Q: The target is a bacterial DUF4180 domain-containing protein: MDRFDEIAGETVLFAAADGSPIAGPTDVADLIGEAFSREARTIVLPVARLDPRFLVLSSRIAGEVIQKFTNYGFRVVILGDVSTAAAGSEPLQAFIRESNRGEGLWFLDDEAGLRARLER

The starting minibinder is: PSFSLEELEELVDALYEVLKELKSEGVDEEEFESVKESIEELKEELKKNDGDGLEELEEFFFSVFNMFLIRFGDDADELREVLKKYV

A model of the two together, with the target as the first chain:
């Protein structure tokens, strides 16, 4: 079940870890609707919710999906362990590092890290 | 790899042209410069390449392609037309 929390003065939507895999922009329409209904600024996608190809850069799934959130001014957080995928791909390591330097997409290990990042 | 060295070079050049068009639309300067540096680095690596390691260069192109969509949203939609010429 999706969950909302208040962190550092903003509403954060935590997508449920169980559910249909997110493999394309049409898969996030309900999350975007929920984020709007509660005025969330940040949407958290647990790694377990992602299609296995999401972090395969040539699949373009990450770009297509997260662009939808960007168009509405949302921040997206990929929450969980991506170290296995990253270890096998220098381009993915660079992508994660560059994403974390910005404000629109973060890769974070756990909720404590997210709370710390939002409170900065 | 899905793309030849020549195709990747053409894709990177086209990506740069789209980026230059975005500058006239008033995009964030730091985000623009970050993507520009990535494109220039990729372009230099492709010029040095003799066909070896092309799969990794293709993945790096998609790293930049995805980041472009994520950072610029609808302003980056022309990027799909660039890629469409090769699929």
């Amino acid at each position: 079940m999706d969950r909302f929390d208040e962190i550092a003065g903003e509403t954060v939507l935590f997508a449920a870890a169980d559910g249909s895999p997110i493999a394309g922009p049409t898969d996030v329409a309900d999350l975007i609707g929920e984020a709007f209904s509660r005025e969330a600024r940040t949407i958290v996608l647990p790694v377990a919710r992602l299609d296995p190809r999401f972090l395969v850069l040539s699949s373009r799934i990450a770009g297509e999906v997260i662009q939808k959130f960007t168009n509405y001014g949302f921040r997206v957080v990929i929450l969980g362990d991506v170290s296995t995928a990253a270890a096998g791909s220098e381009p993915l390591q660079a992508f994660i590092r560059e994403s974390n330097r910005g404000e629109g997409l973060w890769f974070l290990d756990d909720e404590a890290g997210l709370r710390a990042r939002l409170e900065r | 790899p899905s793309f030849s060295l020549e195709e990747l070079e053409e894709l990177v050049d086209a990506l740069y042209e789209v980026l230059k068009e975005l500058k006239s639309e008033g995009v964030d300067e730091e985000e623009f410069e970050s993507v520009k540096e990535s494109i220039e680095e990729l372009k230099e690596e492709l010029k040095k390449n003799d066909g070896d390691g092309l799969e990794e260069l293709e993945e790096f192109f998609f790293s930049v392609f995805n980041m472009f969509l994520i950072r610029f949203g609808d302003d980056a939609d022309e990027l799909r037309e660039v890629l469409k010429k090769y699929v």

A: All the structures and changes in binding here are computed predictions, not measurements.

Q: What comes of the first step, Glu59→Lys with Met67→Arg?

A: The binder's Glu59 hydrogen-bonds to target Ser58 and rests on Pro91, while its Met67 lies against target Phe95, Glu98 and Ser99. Predicted affinity decreases sharply, and no reliable bound structure emerges. Burying a charge beside Phe95 may be costly, though either edit could be responsible. The starting design remains the current lead.

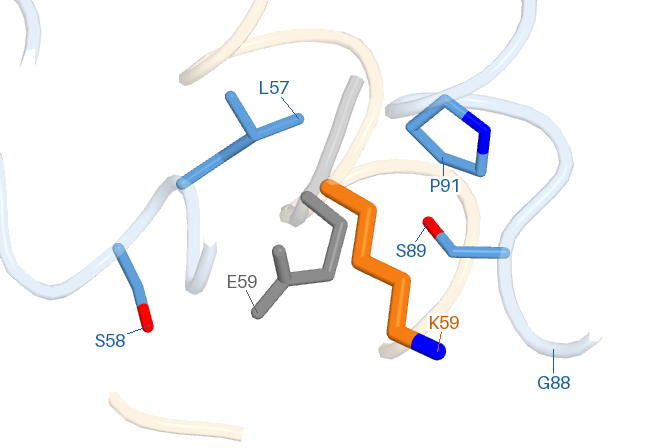
Glu59→Lys is shown near target Ser58 and Pro91, with the old side chain gray, the new one orange and target residues blue. In every panel, a dashed line is a polar contact in that particular model; the description keeps to bonds found in a majority of the models.

Q: How about Glu59→Leu, Phe62→Gln, Arg71→Met and Leu83→Ile?

A: Beyond Glu59, these alter three binder residues: Phe62 covers target Leu57, Ser58 and Arg60, Arg71 bonds to the backbone of target Glu98, and Leu83 touches target Arg60. Predicted binding is greatly reduced. The binder cannot be placed with confidence, plausibly because an aromatic contact and two hydrogen-bonding side chains go at once.

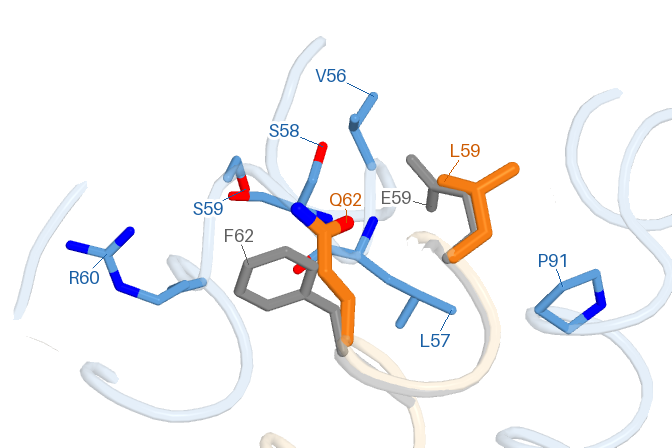
Glu59→Leu and Phe62→Gln appear with target Leu57, Ser58, Arg60 and Pro91.

Q: And Glu56→His, Asn66→Val, Met67→Val and Arg71→His?

A: All lie in the binder's third helix. Glu56 touches target Pro91, Asn66 hydrogen-bonds to the target backbone at Leu57 and Gly63, and Met67 and Arg71 both meet target Glu98. There is a large decrease in predicted affinity, with no dependable pose. Valine cannot make asparagine's side-chain hydrogen bonds, which may be part of the cause.

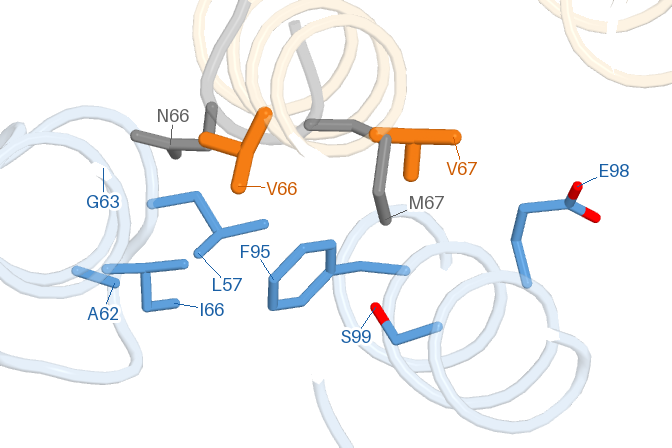
Asn66→Val and Met67→Val are drawn with target Leu57, Gly63, Phe95 and Glu98.

Q: What do Glu56→Asn, Glu59→His, Phe65→Asp and Leu69→His do?

A: Both glutamates touch target Pro91, Phe65 leans on target Arg60, and Leu69 covers target Gly63 and Gln67. Predicted binding is reduced. The binder sits differently, with its His59 against target Phe36 and the other three new residues making no lasting contact. Losing two hydrophobic side chains probably undermines the original arrangement.

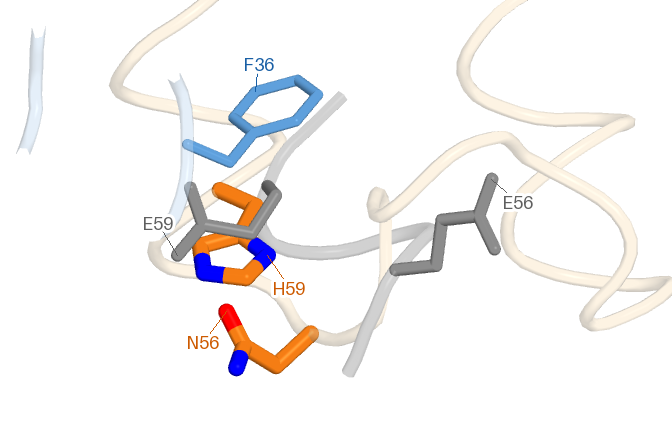
Glu59→His and Glu56→Asn are shown with target Phe36.

Q: What about Ser34→Glu, Glu56→His, Ser63→Leu and Met67→Tyr?

A: Ser34, in the binder's second helix, grazes target Glu98, and Ser63 brushes target Leu57, Pro91 and Phe95. Glu56 and Met67 contact the same region. Predicted affinity decreases greatly, leaving no trustworthy pose. Leucine and tyrosine together may crowd the surface around target Phe95.

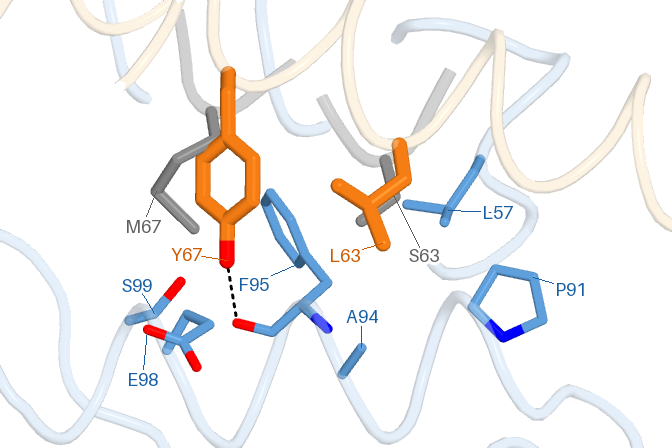
Met67→Tyr and Ser63→Leu appear beside target Pro91, Phe95 and Glu98.

Q: How does Arg71→Tyr with Asp77→Tyr fare?

A: Arg71 bonds to the target's Glu98 backbone, and Asp77, in the fourth helix, to target Gln67. Predicted binding is much reduced. Tyr71 only skims Glu98, Tyr77 finds no steady partner, and the binder's Glu56, Glu59 and Asp74 also lose contacts. The rings appear to be poor substitutes for those polar links.

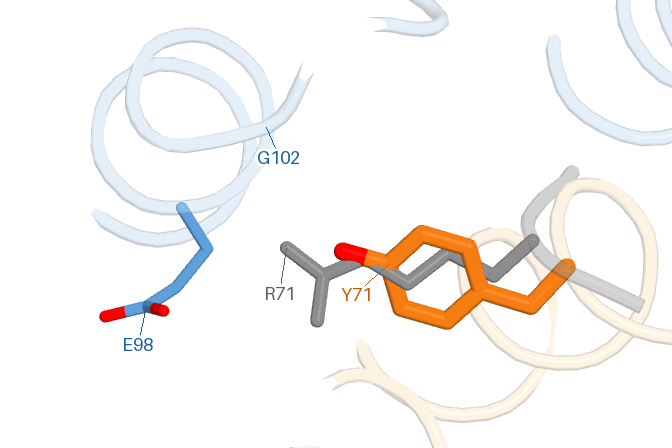
Arg71→Tyr is shown with target Glu98 and Gly102.

Q: What happens with Glu59→Asp and Phe62→Ile?

A: Both old residues meet target Ser58, with Phe62 also spanning target Leu57 and Arg60. Predicted affinity decreases steeply, and the binder's placement becomes uncertain. Charge and hydrophobic character are preserved, so reach and shape probably matter here.

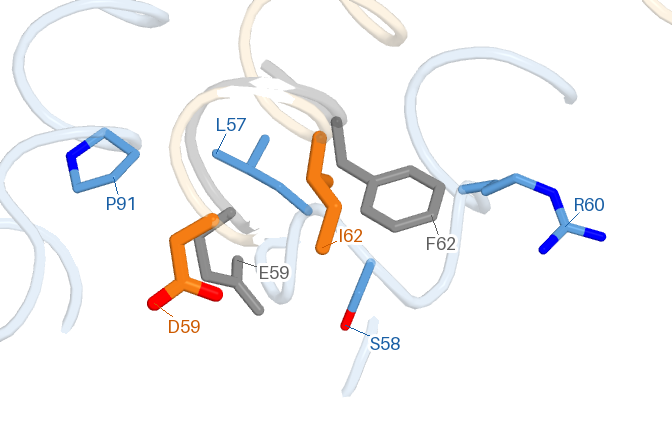
Phe62→Ile and Glu59→Asp are drawn near target Leu57, Ser58, Arg60 and Pro91.

Q: And Phe62→Ser with Arg80→Glu?

A: Phe62 covers that same patch, while binder Arg80 forms a salt bridge with target Glu64 and a hydrogen bond with Gln67. Predicted binding is strongly reduced. Ser62 keeps target Leu57 and Ser58 but loses Arg60, and Glu80 puts a negative charge near Glu64. Repulsion and the missing ring could both contribute.

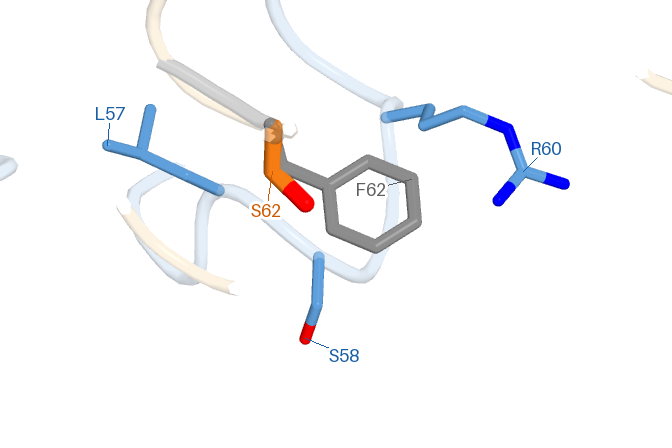
Phe62→Ser appears with target Leu57, Ser58 and Arg60.

Q: What follows from Glu59→Met and Met67→Phe?

A: These replace the binder's hydrogen bond to target Ser58 and its flexible contact across target Phe95, Glu98 and Ser99. The decrease in predicted affinity is large, and no convincing complex forms. A rigid ring may fit poorly where methionine can bend, but the edits are not separated.

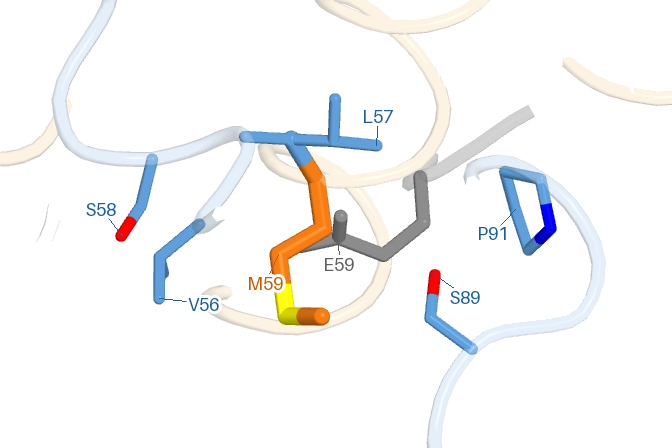
Glu59→Met is shown near target Ser58, Ser89 and Pro91.

Q: How about Glu56→Asp and Leu69→Val?

A: Glu56 reaches target Pro91, and Leu69 lies over target Gly63 and Gln67. Predicted affinity decreases. Val69 keeps both partners, but Asp56 hardly reaches Pro91, and the binder's fourth helix loses hydrogen bonds to target Gln67 and Asn71. The shorter side chains may subtly alter how the helices settle.

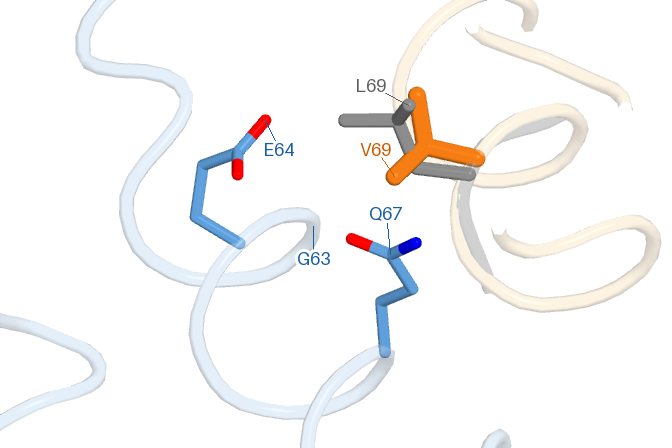
Leu69→Val is drawn with target Gly63, Glu64 and Gln67.

Q: What does Ser63→Phe with Met67→Val give?

A: Ser63 only brushes the target around Pro91 and Phe95, next to where Met67 lies. Predicted binding is reduced. Phe63 now contacts target Pro91, Ala94, Phe95 and Glu98, and binder Arg71 gains a salt bridge to Glu98. However, Val67 loses target Ser99, and binder Glu59 loses its bond to Ser58. The contacts alone do not explain why the balance is unfavorable.

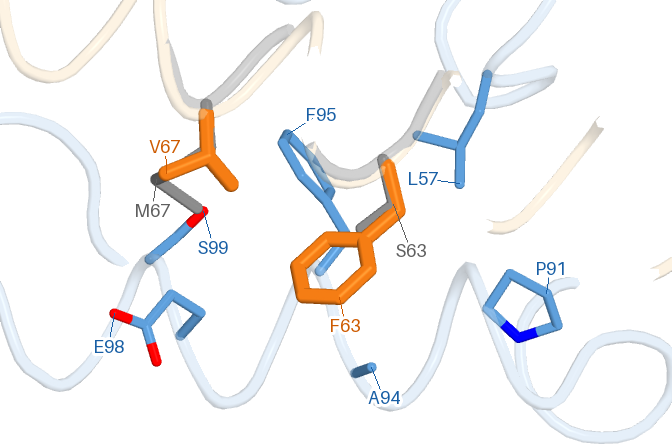
Ser63→Phe and Met67→Val appear with target Pro91, Ala94, Phe95 and Glu98.

Q: And Phe60→Trp with Phe65→Tyr?

A: In the third helix, Phe60 rests on target Pro91 and Phe65 on target Arg60. Predicted affinity increases, and this design becomes the current lead. Trp60 spreads across target Glu90, Pro91 and Ala94, while Tyr65 stays on Arg60. Binder Glu59 switches its hydrogen bond from target Ser58 to Ser89, and binder Ser63 gains one to the Pro91 backbone. Tryptophan's broader ring is a likely contributor, though tyrosine may share the credit.

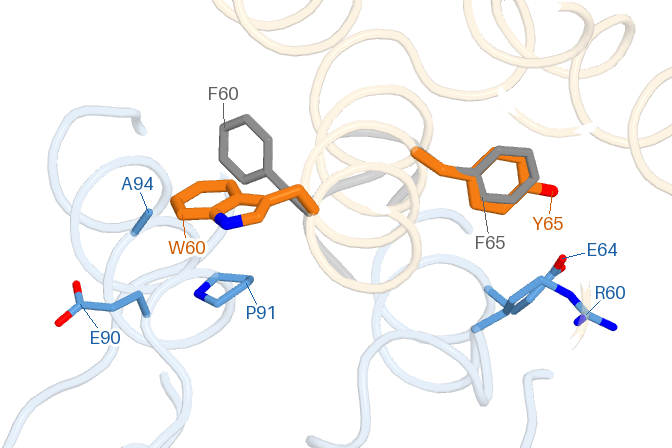
Phe60→Trp and Phe65→Tyr are shown with target Arg60, Glu90, Pro91 and Ala94.

Q: From there, what do Asn66→His and Ala76→Gly do?

A: Asn66 bridges the target backbone at Leu57 and Gly63, while Ala76 just grazes target Gln67. Predicted binding is greatly reduced. His66 keeps the bond to Leu57 but not to Gly63, and binder Tyr65 loses target Arg60. The ring may be unable to match the amide's geometry, and glycine may also loosen the fourth helix.

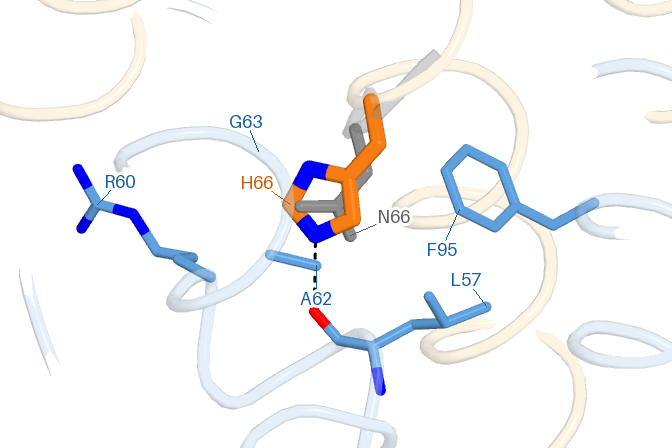
Asn66→His is drawn among target Leu57, Arg60, Gly63 and Phe95.

Q: What about Leu22→Ile, Asp74→Ser, Arg80→Lys and Leu83→Val?

A: Leu22 sits in a loop with no steady target contact. In the fourth helix, Asp74 bonds to target Asn71, Arg80 to target Glu64 and Gln67, and Leu83 touches target Arg60. Predicted binding is improved, so all four edits join the current lead. Ser74 keeps only the backbone bond to Asn71, Lys80 keeps only Gln67, and Val83 scarcely reaches Arg60. Elsewhere, binder Glu31 bonds to the target's Glu103 backbone, and binder Leu69 and Val87 pick up target Glu64 and Arg60, respectively. Since the edited residues themselves gain nothing, the benefit may be indirect.

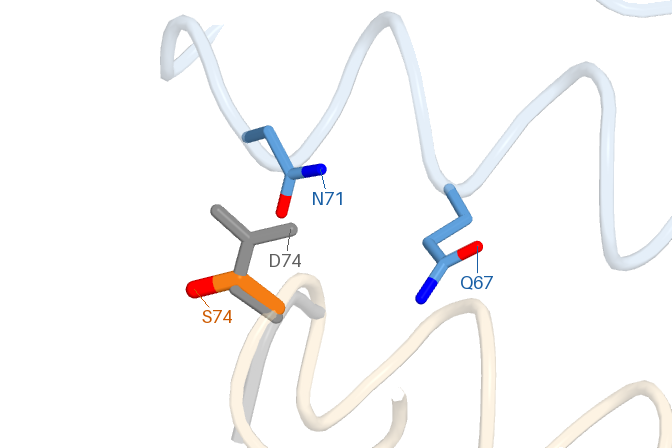
Asp74→Ser appears with target Gln67 and Asn71.

Q: How do Glu59→Thr, Asn66→Gln, Ile70→Ser and Gly73→Lys fare?

A: Glu59 now bonds to target Ser89, and Asn66 to the target backbone. Ile70 nestles among target Gly63, Ile66, Phe95 and Leu105, and the backbone of loop residue Gly73 bonds to target Gln67. Predicted affinity decreases sharply, with no credible pose. Serine probably leaves that hydrophobic patch unfilled, among several possible causes.

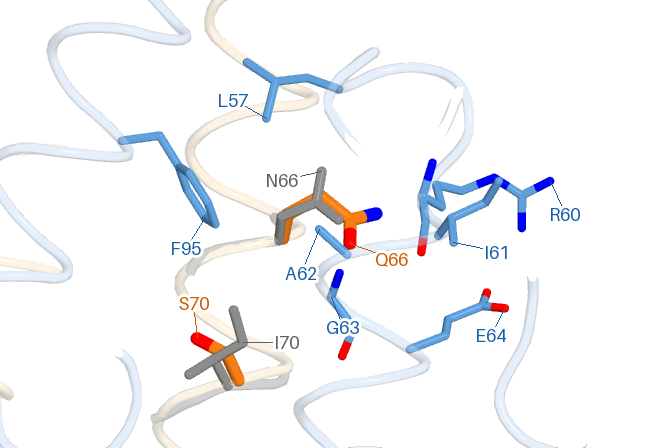
Asn66→Gln and Ile70→Ser are shown near target Leu57, Gly63 and Phe95.

Q: And Glu59→Tyr, Ser63→Pro, Gly73→Arg and Ser74→Ile?

A: The old residues hydrogen-bond to target Ser89, Pro91, Gln67 and Asn71, respectively. Predicted binding is reduced by a wide margin, and the bound arrangement is unresolved. Proline may disrupt the third helix, and replacing glycine may strain the loop after it.

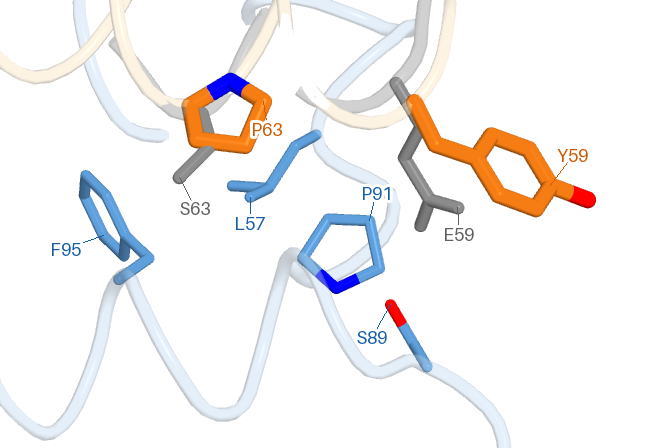
Ser63→Pro and Glu59→Tyr are drawn with target Leu57, Ser89, Pro91 and Phe95.

Q: What comes of Ser63→Lys with Met67→Leu?

A: Ser63 bonds to the target's Pro91 backbone, and Met67 still spans target Phe95, Glu98 and Ser99. A large decrease in predicted affinity follows, without a reliable pose. Lysine may be hard to accommodate on this largely nonpolar spot, and branched leucine may not follow methionine's path.

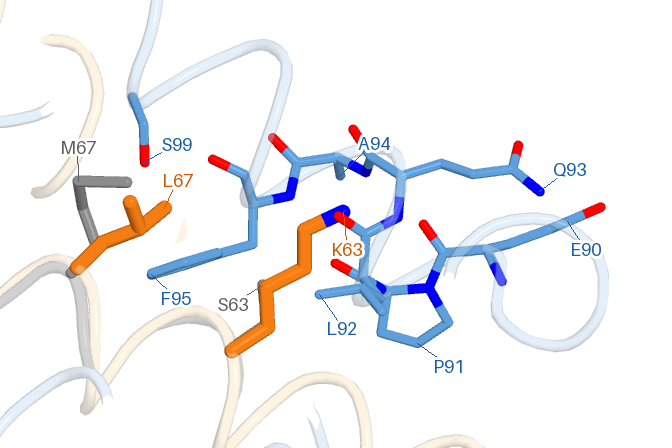
Ser63→Lys and Met67→Leu appear near target Pro91, Ala94, Phe95 and Ser99.

Q: What if Ser63→Lys is paired with Ile70→Val?

A: Ser63 holds that Pro91 bond, and Ile70 fills the patch around target Ile66, Phe95 and Leu105. Predicted binding is heavily reduced. The binder adopts another position, where its Lys63 grazes target Asn71 and its Val70 has no stable contact. Lysine is common to both these steps, which casts suspicion on it without isolating it.

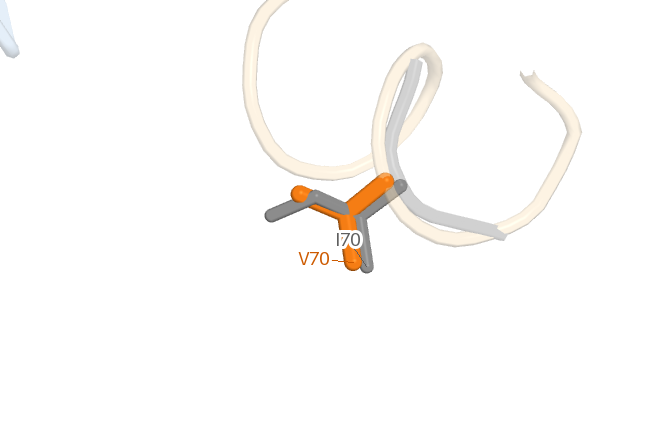
The binder's Ile70→Val edit is shown in close-up.

Q: Which design is best overall?

A: It is the current lead, carrying Leu22→Ile, Phe60→Trp, Phe65→Tyr, Asp74→Ser, Arg80→Lys and Leu83→Val. Its predicted binding is greatly improved over the start, and its interface is modelled with confidence. Its sequence is: PSFSLEELEELVDALYEVLKEIKSEGVDEEEFESVKESIEELKEELKKNDGDGLEELEEWFFSVYNMFLIRFGSDADELKEVVKKYV

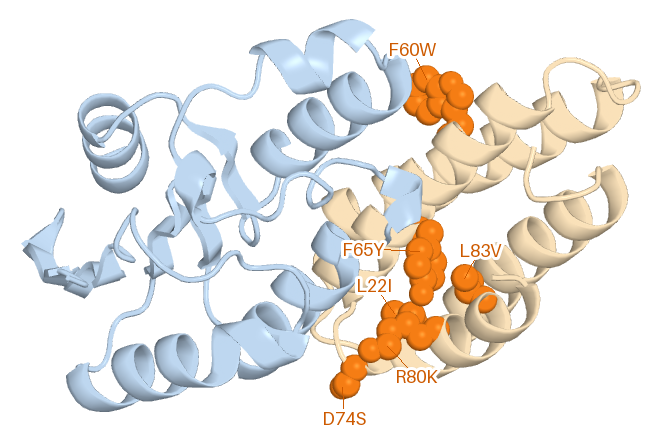
The whole complex shows the target in pale blue and the binder in pale orange, with side chains that differ from the start as orange spheres.

Q: What does this target want from a binder?

A: The predictions favor an interface carried by the binder's third helix, although edits always come in groups, so preferences at single positions are inferences. Aromatic rings suit one end: Trp60 over target Pro91 and Ala94, Phe62 across target Leu57, Ser58 and Arg60, and Tyr65 on Arg60. Further along, flexible Met67 and hydrophobic Ile70 meet target Phe95, while Leu69 covers target Gly63 and Gln67.

Polar side chains of a particular length are favored between and beside them: Glu59 reaching target Ser89, a small Ser63 at the target's Pro91 backbone, and Asn66 bridging the target backbone at Leu57 and Gly63. At the far end, binder Arg71 bonds to target Glu98, binder Gly73, Asp77 and Lys80 hold target Gln67, and binder Ser74 holds target Asn71. A salt bridge to target Glu64 appears dispensable.

The predictions argue against an acid at binder position 80, lysine or proline at 63, and shrinking 62, 69 or 70. Every step that replaces the binder's Glu59, Asn66, Met67 or Arg71 reduces predicted binding, even when the substitute is chemically similar, so these are best kept.